The target was the hydrogenase 2 maturation protease from Collinsella, or possibly one domain of it: MDVSIICVGNEWQLDDGFGPAVARHLLEEWSWPESVAVLDRGVMGYNIVPDLANCDFALVVDALDGTGHAPGTVLEFAPEDMAVSEGIMSLHDVRFADVLATAQLMGTRCAGGWCFGVQVERLGRGALDRGLSAPVAAAVEPCARAVVAYTRERLGMQITPR

The starting design was a minibinder of 81 residues: SEEIKRLEEAREYIYKELNEHMKKIVDSQKEMEENREEFKKNPKLKEGKELGLELQIKALKEIEKLAIQVEKLLKEAEAAQ

Backbone model:
Amino acid sequence: MDVSIICVGNEWQLDDGFGPAVARHLLEEWSWPESVAVLDRGVMGYNIVPDLANCDFALVVDALDGTGHAPGTVLEFAPEDMAVSEGIMSLHDVRFADVLATAQLMGTRCAGGWCFGVQVERLGRGALDRGLSAPVAAAVEPCARAVVAYTRERLGMQITPR
Amino acid sequence: SEEIKRLEEAREYIYKELNEHMKKIVDSQKEMEENREEFKKNPKLKEGKELGLELQIKALKEIEKLAIQVEKLLKEAEAAQ
Repeated sequence: MDVSIICVGNEWQLDDGFGPAVARHLLEEWSWPESVAVLDRGVMGYNIVPDLANCDFALVVDALDGTGHAPGTVLEFAPEDMAVSEGIMSLHDVRFADVLATAQLMGTRCAGGWCFGVQVERLGRGALDRGLSAPVAAAVEPCARAVVAYTRERLGMQITPR
Repeated sequence: SEEIKRLEEAREYIYKELNEHMKKIVDSQKEMEENREEFKKNPKLKEGKELGLELQIKALKEIEKLAIQVEKLLKEAEAAQ
């Protein structure tokens, strides 16, 4: 089984840097088999379709707003989860479910995925700056551990600490 | 200044993202034009390519807003020196 772990977001938009931060944490703290790719892909669009073509299953790490949960809460959901996908969950217009469905129309190898998202605290109106808010920064390690747990326990991959 | 240096770094990142997304759009449009007859024979593939282009344009528009914003902030920061 090949797995793509796709971390998305813009590090220059405060809490939207969560995905990139999780990607760095995953690469720094864990050893990954060649069949698992940990990827920082910036703003998600059609640009991740090749990553879906190179895996059987995809994990996505994203920043969310409007979840109704406290800042720093990490949520897990299927791409098709209607409660999460009702138009207020991702900070971006393009969602993973949209890209996956599009890729499947084209015959992608990827059969499905799982999403991890943090509820943000700061949606900067005009601040182009780095830096996660305290609650979102504190969520990086727990989210990374959840990604590792999913990969190990649900996907059967062998992941070891560095 | 530190603010100008920070904003110049953000601009470099934003334009790299912009150029990468724009290239995907251009490549997709070219592929669809060059393979028009094959796409007519495979309606699901054609639909997927069309939706993919729409998604890439949405992502590009988001990045374009950031590019406009960073240029505005740089002009303001430079004027304040």

The site combined several loops of the target with some helical surface. At one end, the target's Trp12 and Leu128 offered nonpolar side chains, with the charged Asp129 and Arg130 nearby. The middle held the loop around Val43, followed by Tyr46 and Asn47. Beyond these lay His92, Val94 and a helical stretch from Asp98 to Met106. The binder laid two helices across this surface.

All the structures here were modeled, so every effect on binding is a prediction rather than a measurement. Each mutant carried one replacement and was compared with the parent, meaning the best design up to that point.

The first mutant changed alanine 10 to serine, in the binder's first helix, where the alanine's methyl group rested against the target's Trp12. According to the prediction, the replacement made the binder worse at holding the target, and it was dropped. The serine still touched Trp12, so the loss probably came from the character of the contact. A hydroxyl group pressed against an aromatic ring can give up water without finding a good hydrogen-bond partner in return.

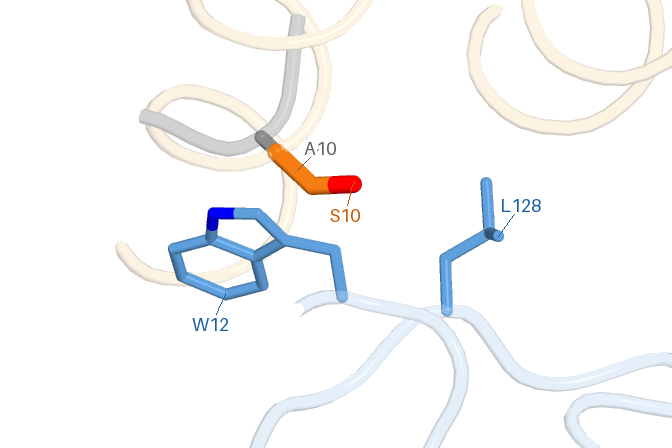
Alanine 10 to serine beside Trp12 and Leu128, with the old side chain in gray, the new one in orange and the target's residues in blue. Dashes in these pictures mark polar contacts in a single prediction; a bond that most other predictions lack is treated as absent in the text.

In the second helix, leucine 66 to aspartate replaced a nonpolar side chain that lay against the target's Gln13. The predicted outlook for binding was positive, and this mutant became the parent. The aspartate formed hydrogen bonds with the target's Asn10 and Gln13 and also touched Leu128. Side-chain amides can donate hydrogen bonds, so a carboxylate likely made use of partners that leucine could only lean on.

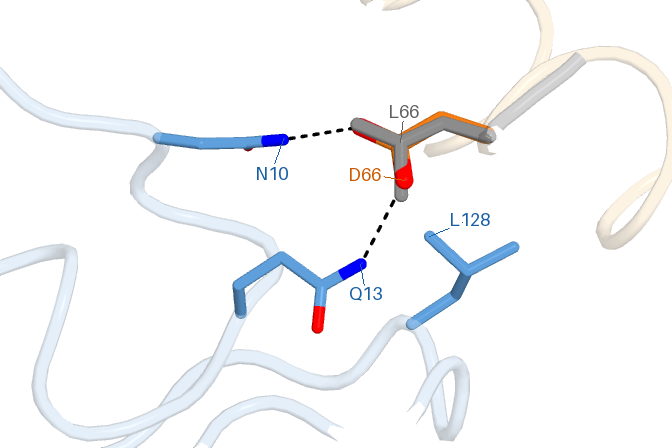
Leucine 66 to aspartate, with the target's Asn10, Gln13 and Leu128.

The next mutant changed aspartate 66 to arginine, exchanging the residue bonded to the target's Asn10 and Gln13 for a long, positive one. Predicted affinity fell sharply, and the aspartate stayed. The mutant could not be placed reliably on the target, so there were no new contacts to read. Arginine's side chain donates hydrogen bonds and needs much more room, which suggested that polarity alone was insufficient here and that a short acceptor suited the spot.

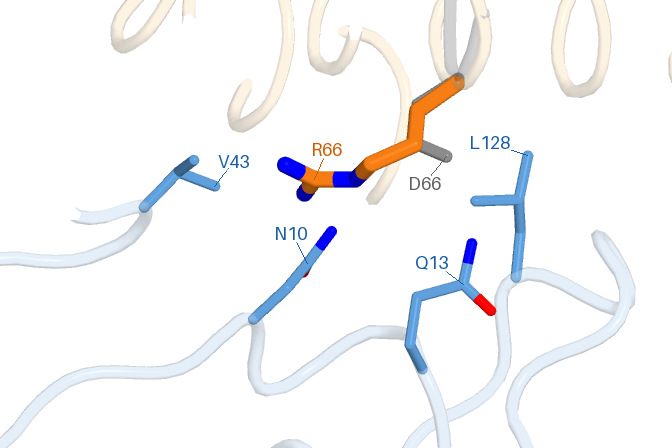
Aspartate 66 to arginine, laid onto the parent's pose, with the target's Asn10, Gln13, Val43 and Leu128.

Alanine 10 to methionine put a longer nonpolar side chain where the methyl group met the target's Trp12. The binder was expected to bind much less tightly, and the alanine was kept. Methionine reached both Trp12 and Leu128, but the binder's Arg6 lost its hydrogen bond to the Leu128 backbone and its packing against Asp129, while the binder's Val70 came away from Leu128. The extra bulk seemed to wedge this end of the interface open.

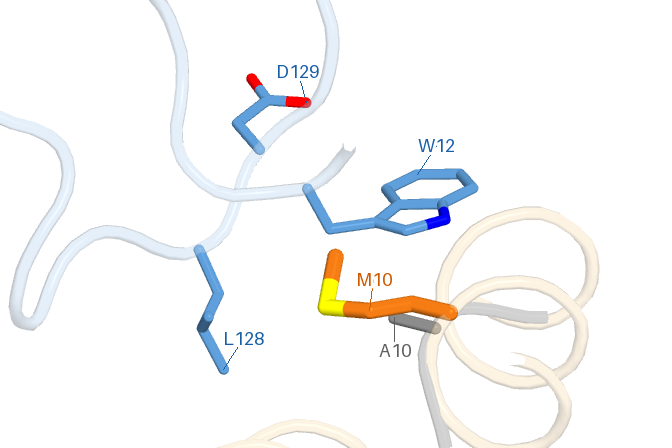
Alanine 10 to methionine, with the target's Trp12, Leu128 and Asp129.

Alanine 59 to valine enlarged a second-helix residue that only grazed the target's Val43, Met44, Gly45 and Val94. The model made this binder far worse at holding the target, and it was set aside. The valine packed against Val43 and Val94, but three hydrogen bonds to the target's backbone disappeared: those from the binder's Glu17 and His21 to Val43, and from its Gln56 to Asn47. What looked like spare room was probably the clearance needed for the helices to sit close.

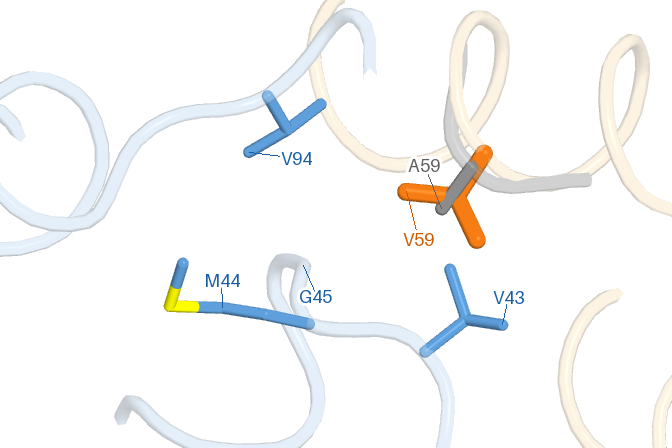
Alanine 59 to valine, with the target's Val43, Met44, Gly45 and Val94.

Glutamate 17 to proline replaced a first-helix residue that was hydrogen-bonded to the backbone of the target's Val43. The computed outlook for binding was negative, so the parent stood. Proline packed on Val43, and the contacts around it shifted. The binder's Tyr13, His21 and Gln69 gained hydrogen bonds to the target's Glu11 backbone, Asn47 and Gln13, respectively. However, His21 lost the Val43 backbone, and the binder's Lys24 and Lys49 lost their contact with Asn47 and bond to Tyr46. Proline lacks the backbone hydrogen that a helix relies on, so a local distortion was a plausible cause.

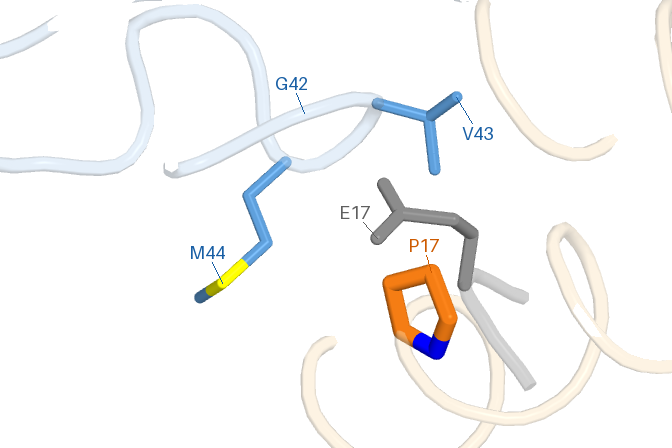
Glutamate 17 to proline, with the target's Gly42, Val43 and Met44.

Alanine 59 to leucine returned to the residue lying lightly over the target's Val43 loop and Val94. The modeled affinity dropped steeply, and the replacement was discarded. Leucine touched Val43, but the binder's Glu17 and His21 again lost their bonds to that residue's backbone, and its Lys49 lost the bond to the target's Tyr46. Two differently shaped side chains had now disturbed the same bonds, pointing to size as the problem.

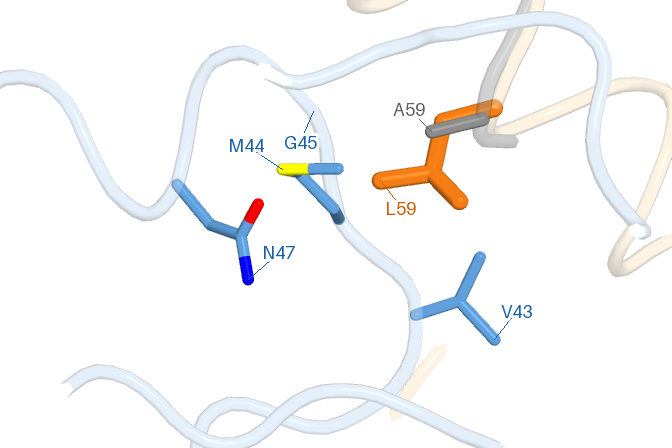
Alanine 59 to leucine, with the target's Val43, Met44, Gly45 and Asn47.

Tyrosine 13 to leucine removed a first-helix ring that lay against the target's Glu11 and Trp12. This mutant was expected to bind far less tightly, and the tyrosine was retained. No dependable bound arrangement emerged, leaving the reason uncertain. Leucine is also nonpolar, but it may have been unable to supply the broad, flat surface and reach that tyrosine offered this loop.

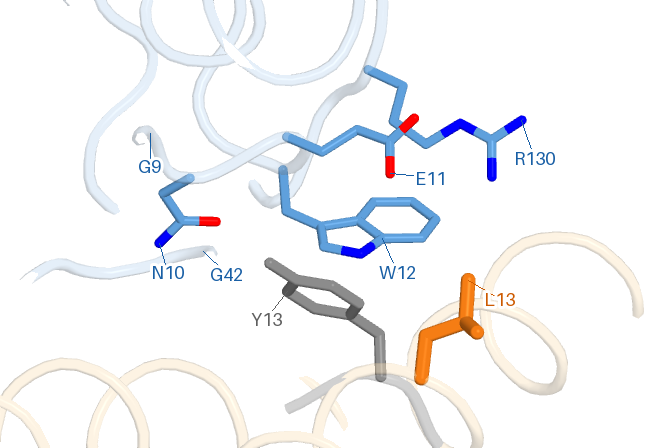
Tyrosine 13 to leucine, with the target's Gly9, Asn10, Glu11, Trp12, Gly42 and Arg130.

Farther along the first helix, lysine 24 to valine shortened a side chain that packed against the target's Asn47. According to the prediction, this made the binder better at holding the target, and the mutant became the parent, carrying Asp66 with it. Valine touched the same Asn47, so the contacts did not explain the gain. A compact, uncharged residue may have provided that packing without the cost of restraining a flexible lysine or partly shielding its charge from water.

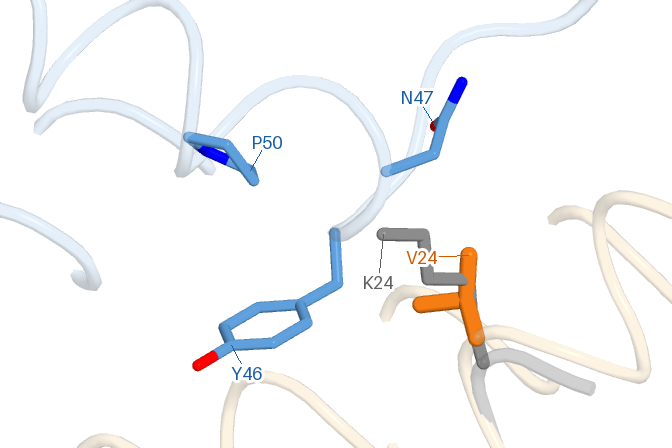
Lysine 24 to valine, with the target's Tyr46, Asn47 and Pro50.

Leucine 73 to glutamine made a polar residue of one that packed on the target's Leu128 from the second helix. The predicted effect on binding was neutral, and the parent was unchanged. Glutamine traded that packing for a hydrogen bond to the backbone of the target's Gly126. Elsewhere, the binder's Glu62 gained a bond to the backbone of the target's Asp93 but also came close to its negative charge. These gains and costs may have canceled.

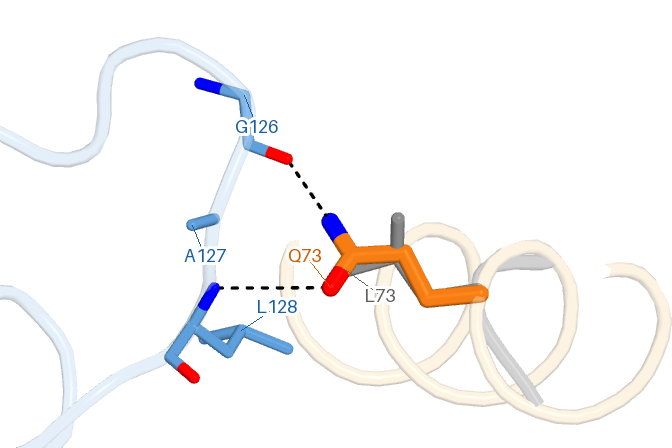
Leucine 73 to glutamine, with the target's Gly126, Ala127 and Leu128.

Serine 28 to alanine removed a hydroxyl from a first-helix residue that scarcely reached the target's Tyr46. The computed affinity stayed about where it was, and the serine remained. Alanine was similarly distant, although the binder's Val24 now touched Tyr46. Position 28 was probably too peripheral for so small a change to matter.

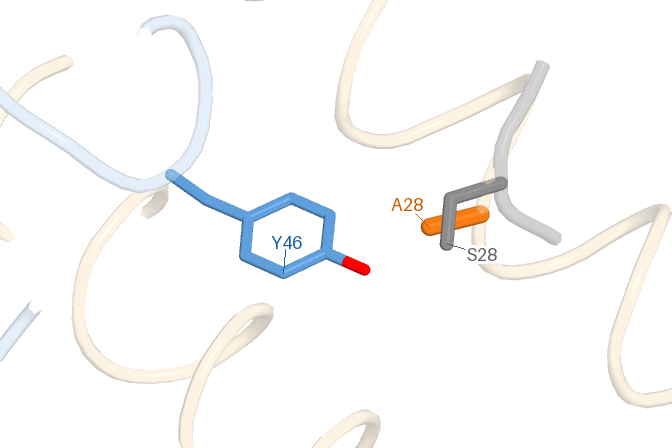
Serine 28 to alanine, with the target's Tyr46.

Lysine 44 to arginine altered a second-helix residue resting on the target's Leu105. The binder was expected to bind about as tightly as before, and the replacement was not adopted. Arginine made the same contact. Both residues carry a positive group on a hydrocarbon stalk, and either stalk could presumably lie against a leucine.

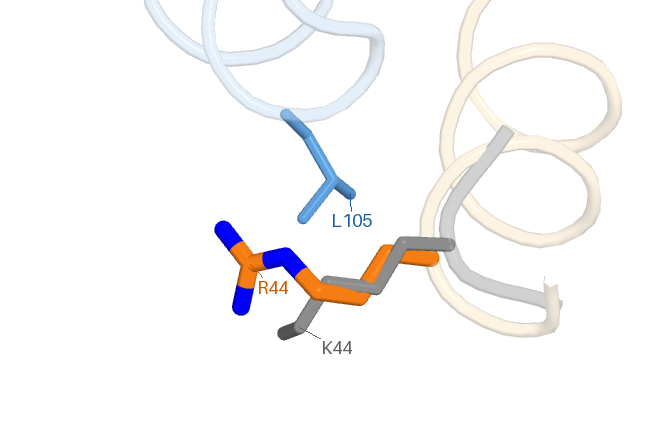
Lysine 44 to arginine, with the target's Leu105.

Glutamine 56 to glutamate added a charge to a second-helix residue that packed on the target's Tyr46 and bonded to the backbone at Tyr46 and Asn47. The prediction left the binder no better or worse at holding the target, so glutamine stayed. Glutamate preserved all these contacts. The two have nearly the same shape, and either can accept hydrogen bonds from backbone amides, which likely mattered more than charge.

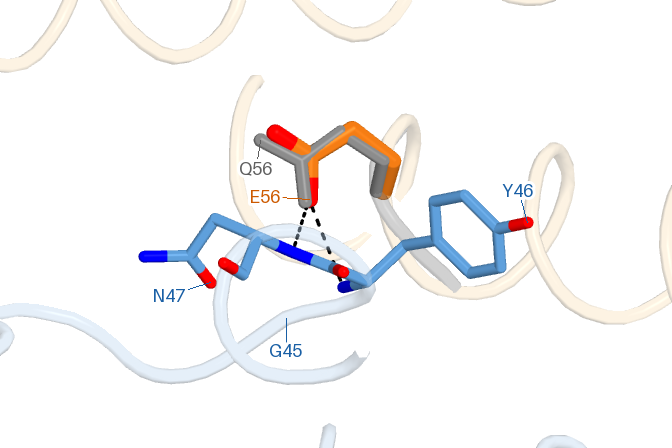
Glutamine 56 to glutamate, with the target's Gly45, Tyr46 and Asn47.

Glycine 52 to isoleucine introduced a branched side chain where the second helix only brushed the target's Tyr46 and Thr102. The modeled outlook for binding was strongly negative, and glycine was kept. Isoleucine packed on the target's Val49, Thr102 and Met106, and the binder's Leu51 also reached Thr102. But the binder's His21 lost its hold on the Val43 backbone and Asn47, its Tyr13 left Glu11, and its Glu62 approached the like-charged Asp93. As at position 59, filling a small space appeared to shift the binder and spoil distant contacts.

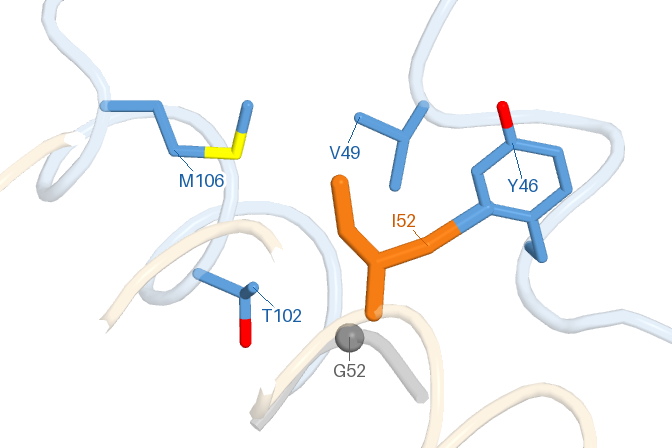
Glycine 52 to isoleucine, with the target's Tyr46, Val49, Thr102 and Met106.

Valine 70 to isoleucine added one carbon to a second-helix residue packed against the target's Leu128. Predicted affinity held roughly level, and the parent kept its valine. Isoleucine met the same leucine, suggesting that there was room for the extra carbon but little for it to gain.

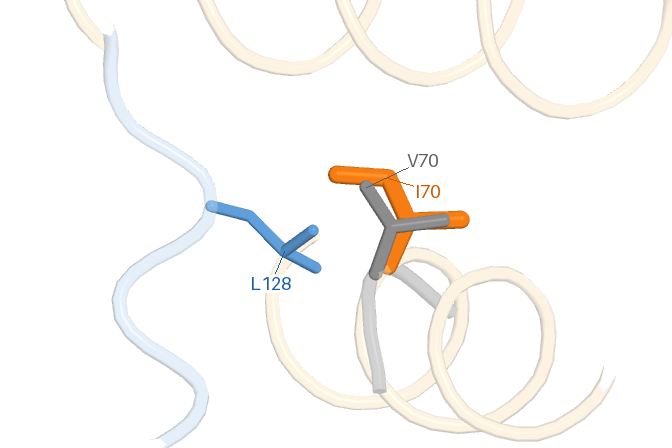
Valine 70 to isoleucine, with the target's Leu128.

Lysine 49 to histidine replaced a second-helix residue that bonded to the target's Tyr46 and lay against Met106. The mutant was expected to bind about as tightly as the parent and was not carried forward. Histidine kept both interactions, and the binder's Val24 picked up contact with Tyr46. A ring with polar nitrogens apparently did the same two jobs as lysine's chain and amino group.

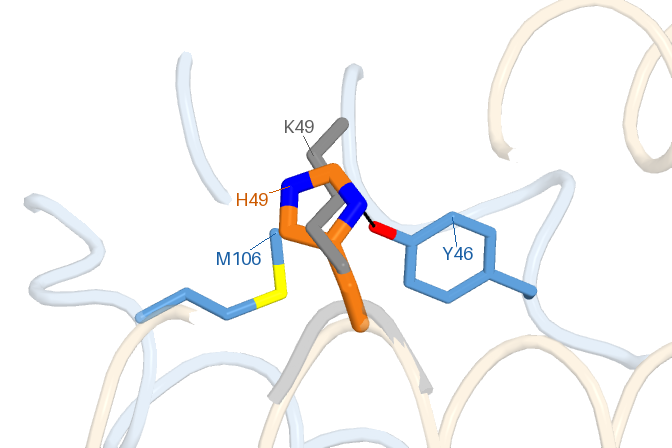
Lysine 49 to histidine, with the target's Tyr46 and Met106.

Alanine 10 to arginine placed a large, charged side chain at the contact with the target's Trp12. By the prediction, the binder became far worse at holding the target, and alanine remained. The model found no trustworthy placement for the mutant. Taken with serine and methionine, the result suggested that this position needed to be both small and nonpolar, even with the target's acidic Asp129 nearby.

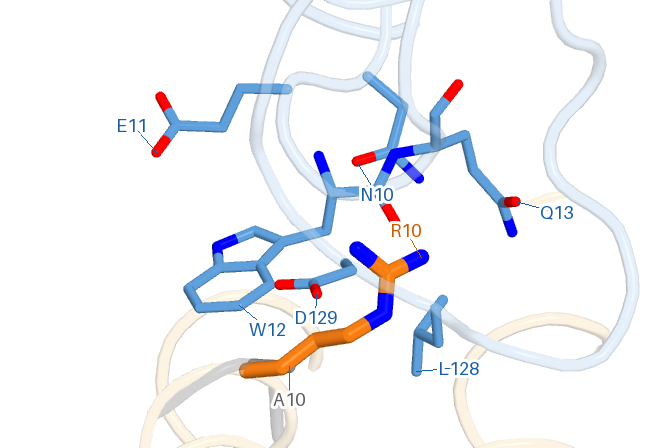
Alanine 10 to arginine, laid onto the parent's pose, with the target's Asn10, Glu11, Trp12, Gln13, Leu128 and Asp129.

Leucine 7 to isoleucine reshaped a first-helix residue that just skimmed the target's Ala127 and Leu128. The computed outlook for binding was neutral, and leucine stayed. Isoleucine made no consistent contact with the target, so the leucine's faint touch had probably contributed little.

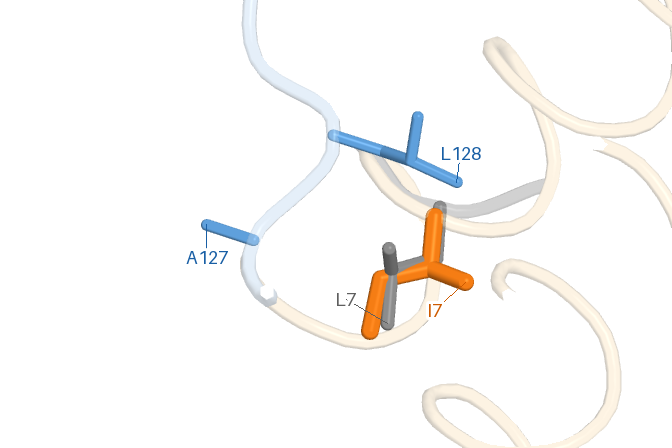
Leucine 7 to isoleucine, with the target's Ala127 and Leu128.

The best design overall carried two replacements, leucine 66 to aspartate and lysine 24 to valine. It was predicted to bind far better than the starting design, and its interface was modeled with confidence.

Its sequence was: SEEIKRLEEAREYIYKELNEHMKVIVDSQKEMEENREEFKKNPKLKEGKELGLELQIKALKEIEKDAIQVEKLLKEAEAAQ

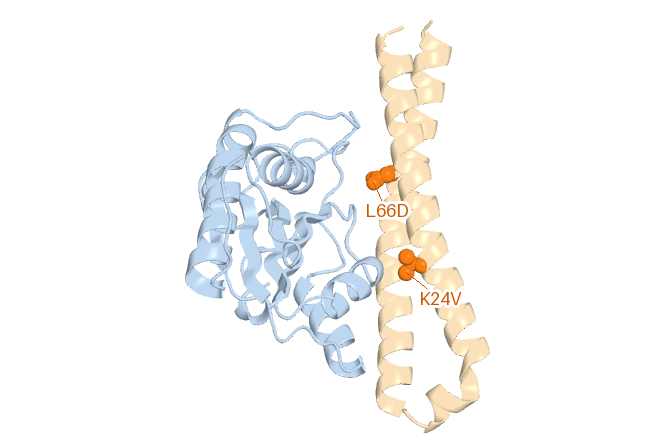
The whole final complex, with the target in pale blue, the binder in pale orange and the side chains that differ from the start as orange spheres.

The predictions favored a close fit with well-matched polar partners. Near the target's Trp12, they preferred a small nonpolar residue at binder position 10 and the aromatic Tyr13. They favored the short hydrogen-bond acceptor Asp66 facing the target's Asn10 and Gln13, and the compact Val24 against Asn47. The binder's Arg6 and Glu9 formed salt bridges with Asp129 and Arg130, while its Ile14, Val70 and Leu73 surrounded Leu128, though glutamine served equally at 73.

In the middle, the modeled interface rested on hydrogen bonds to the target's backbone, from the binder's His21 to Val43 and from glutamine or glutamate at 56 to Tyr46 and Asn47. Lysine or histidine at 49 bridged the target's Tyr46 and Met106. The binder's Leu55 on Val94, Asp98 and Val99, and its Glu62 on His92, supported that side, although neither was varied.

The predictions disfavored added bulk at binder positions 10, 52 and 59, serine at 10, leucine in place of the ring at 13, proline at 17 and arginine at 66. Above all, they favored leaving the small residues small, since the larger side chains that found new packing there did so at the expense of contacts elsewhere.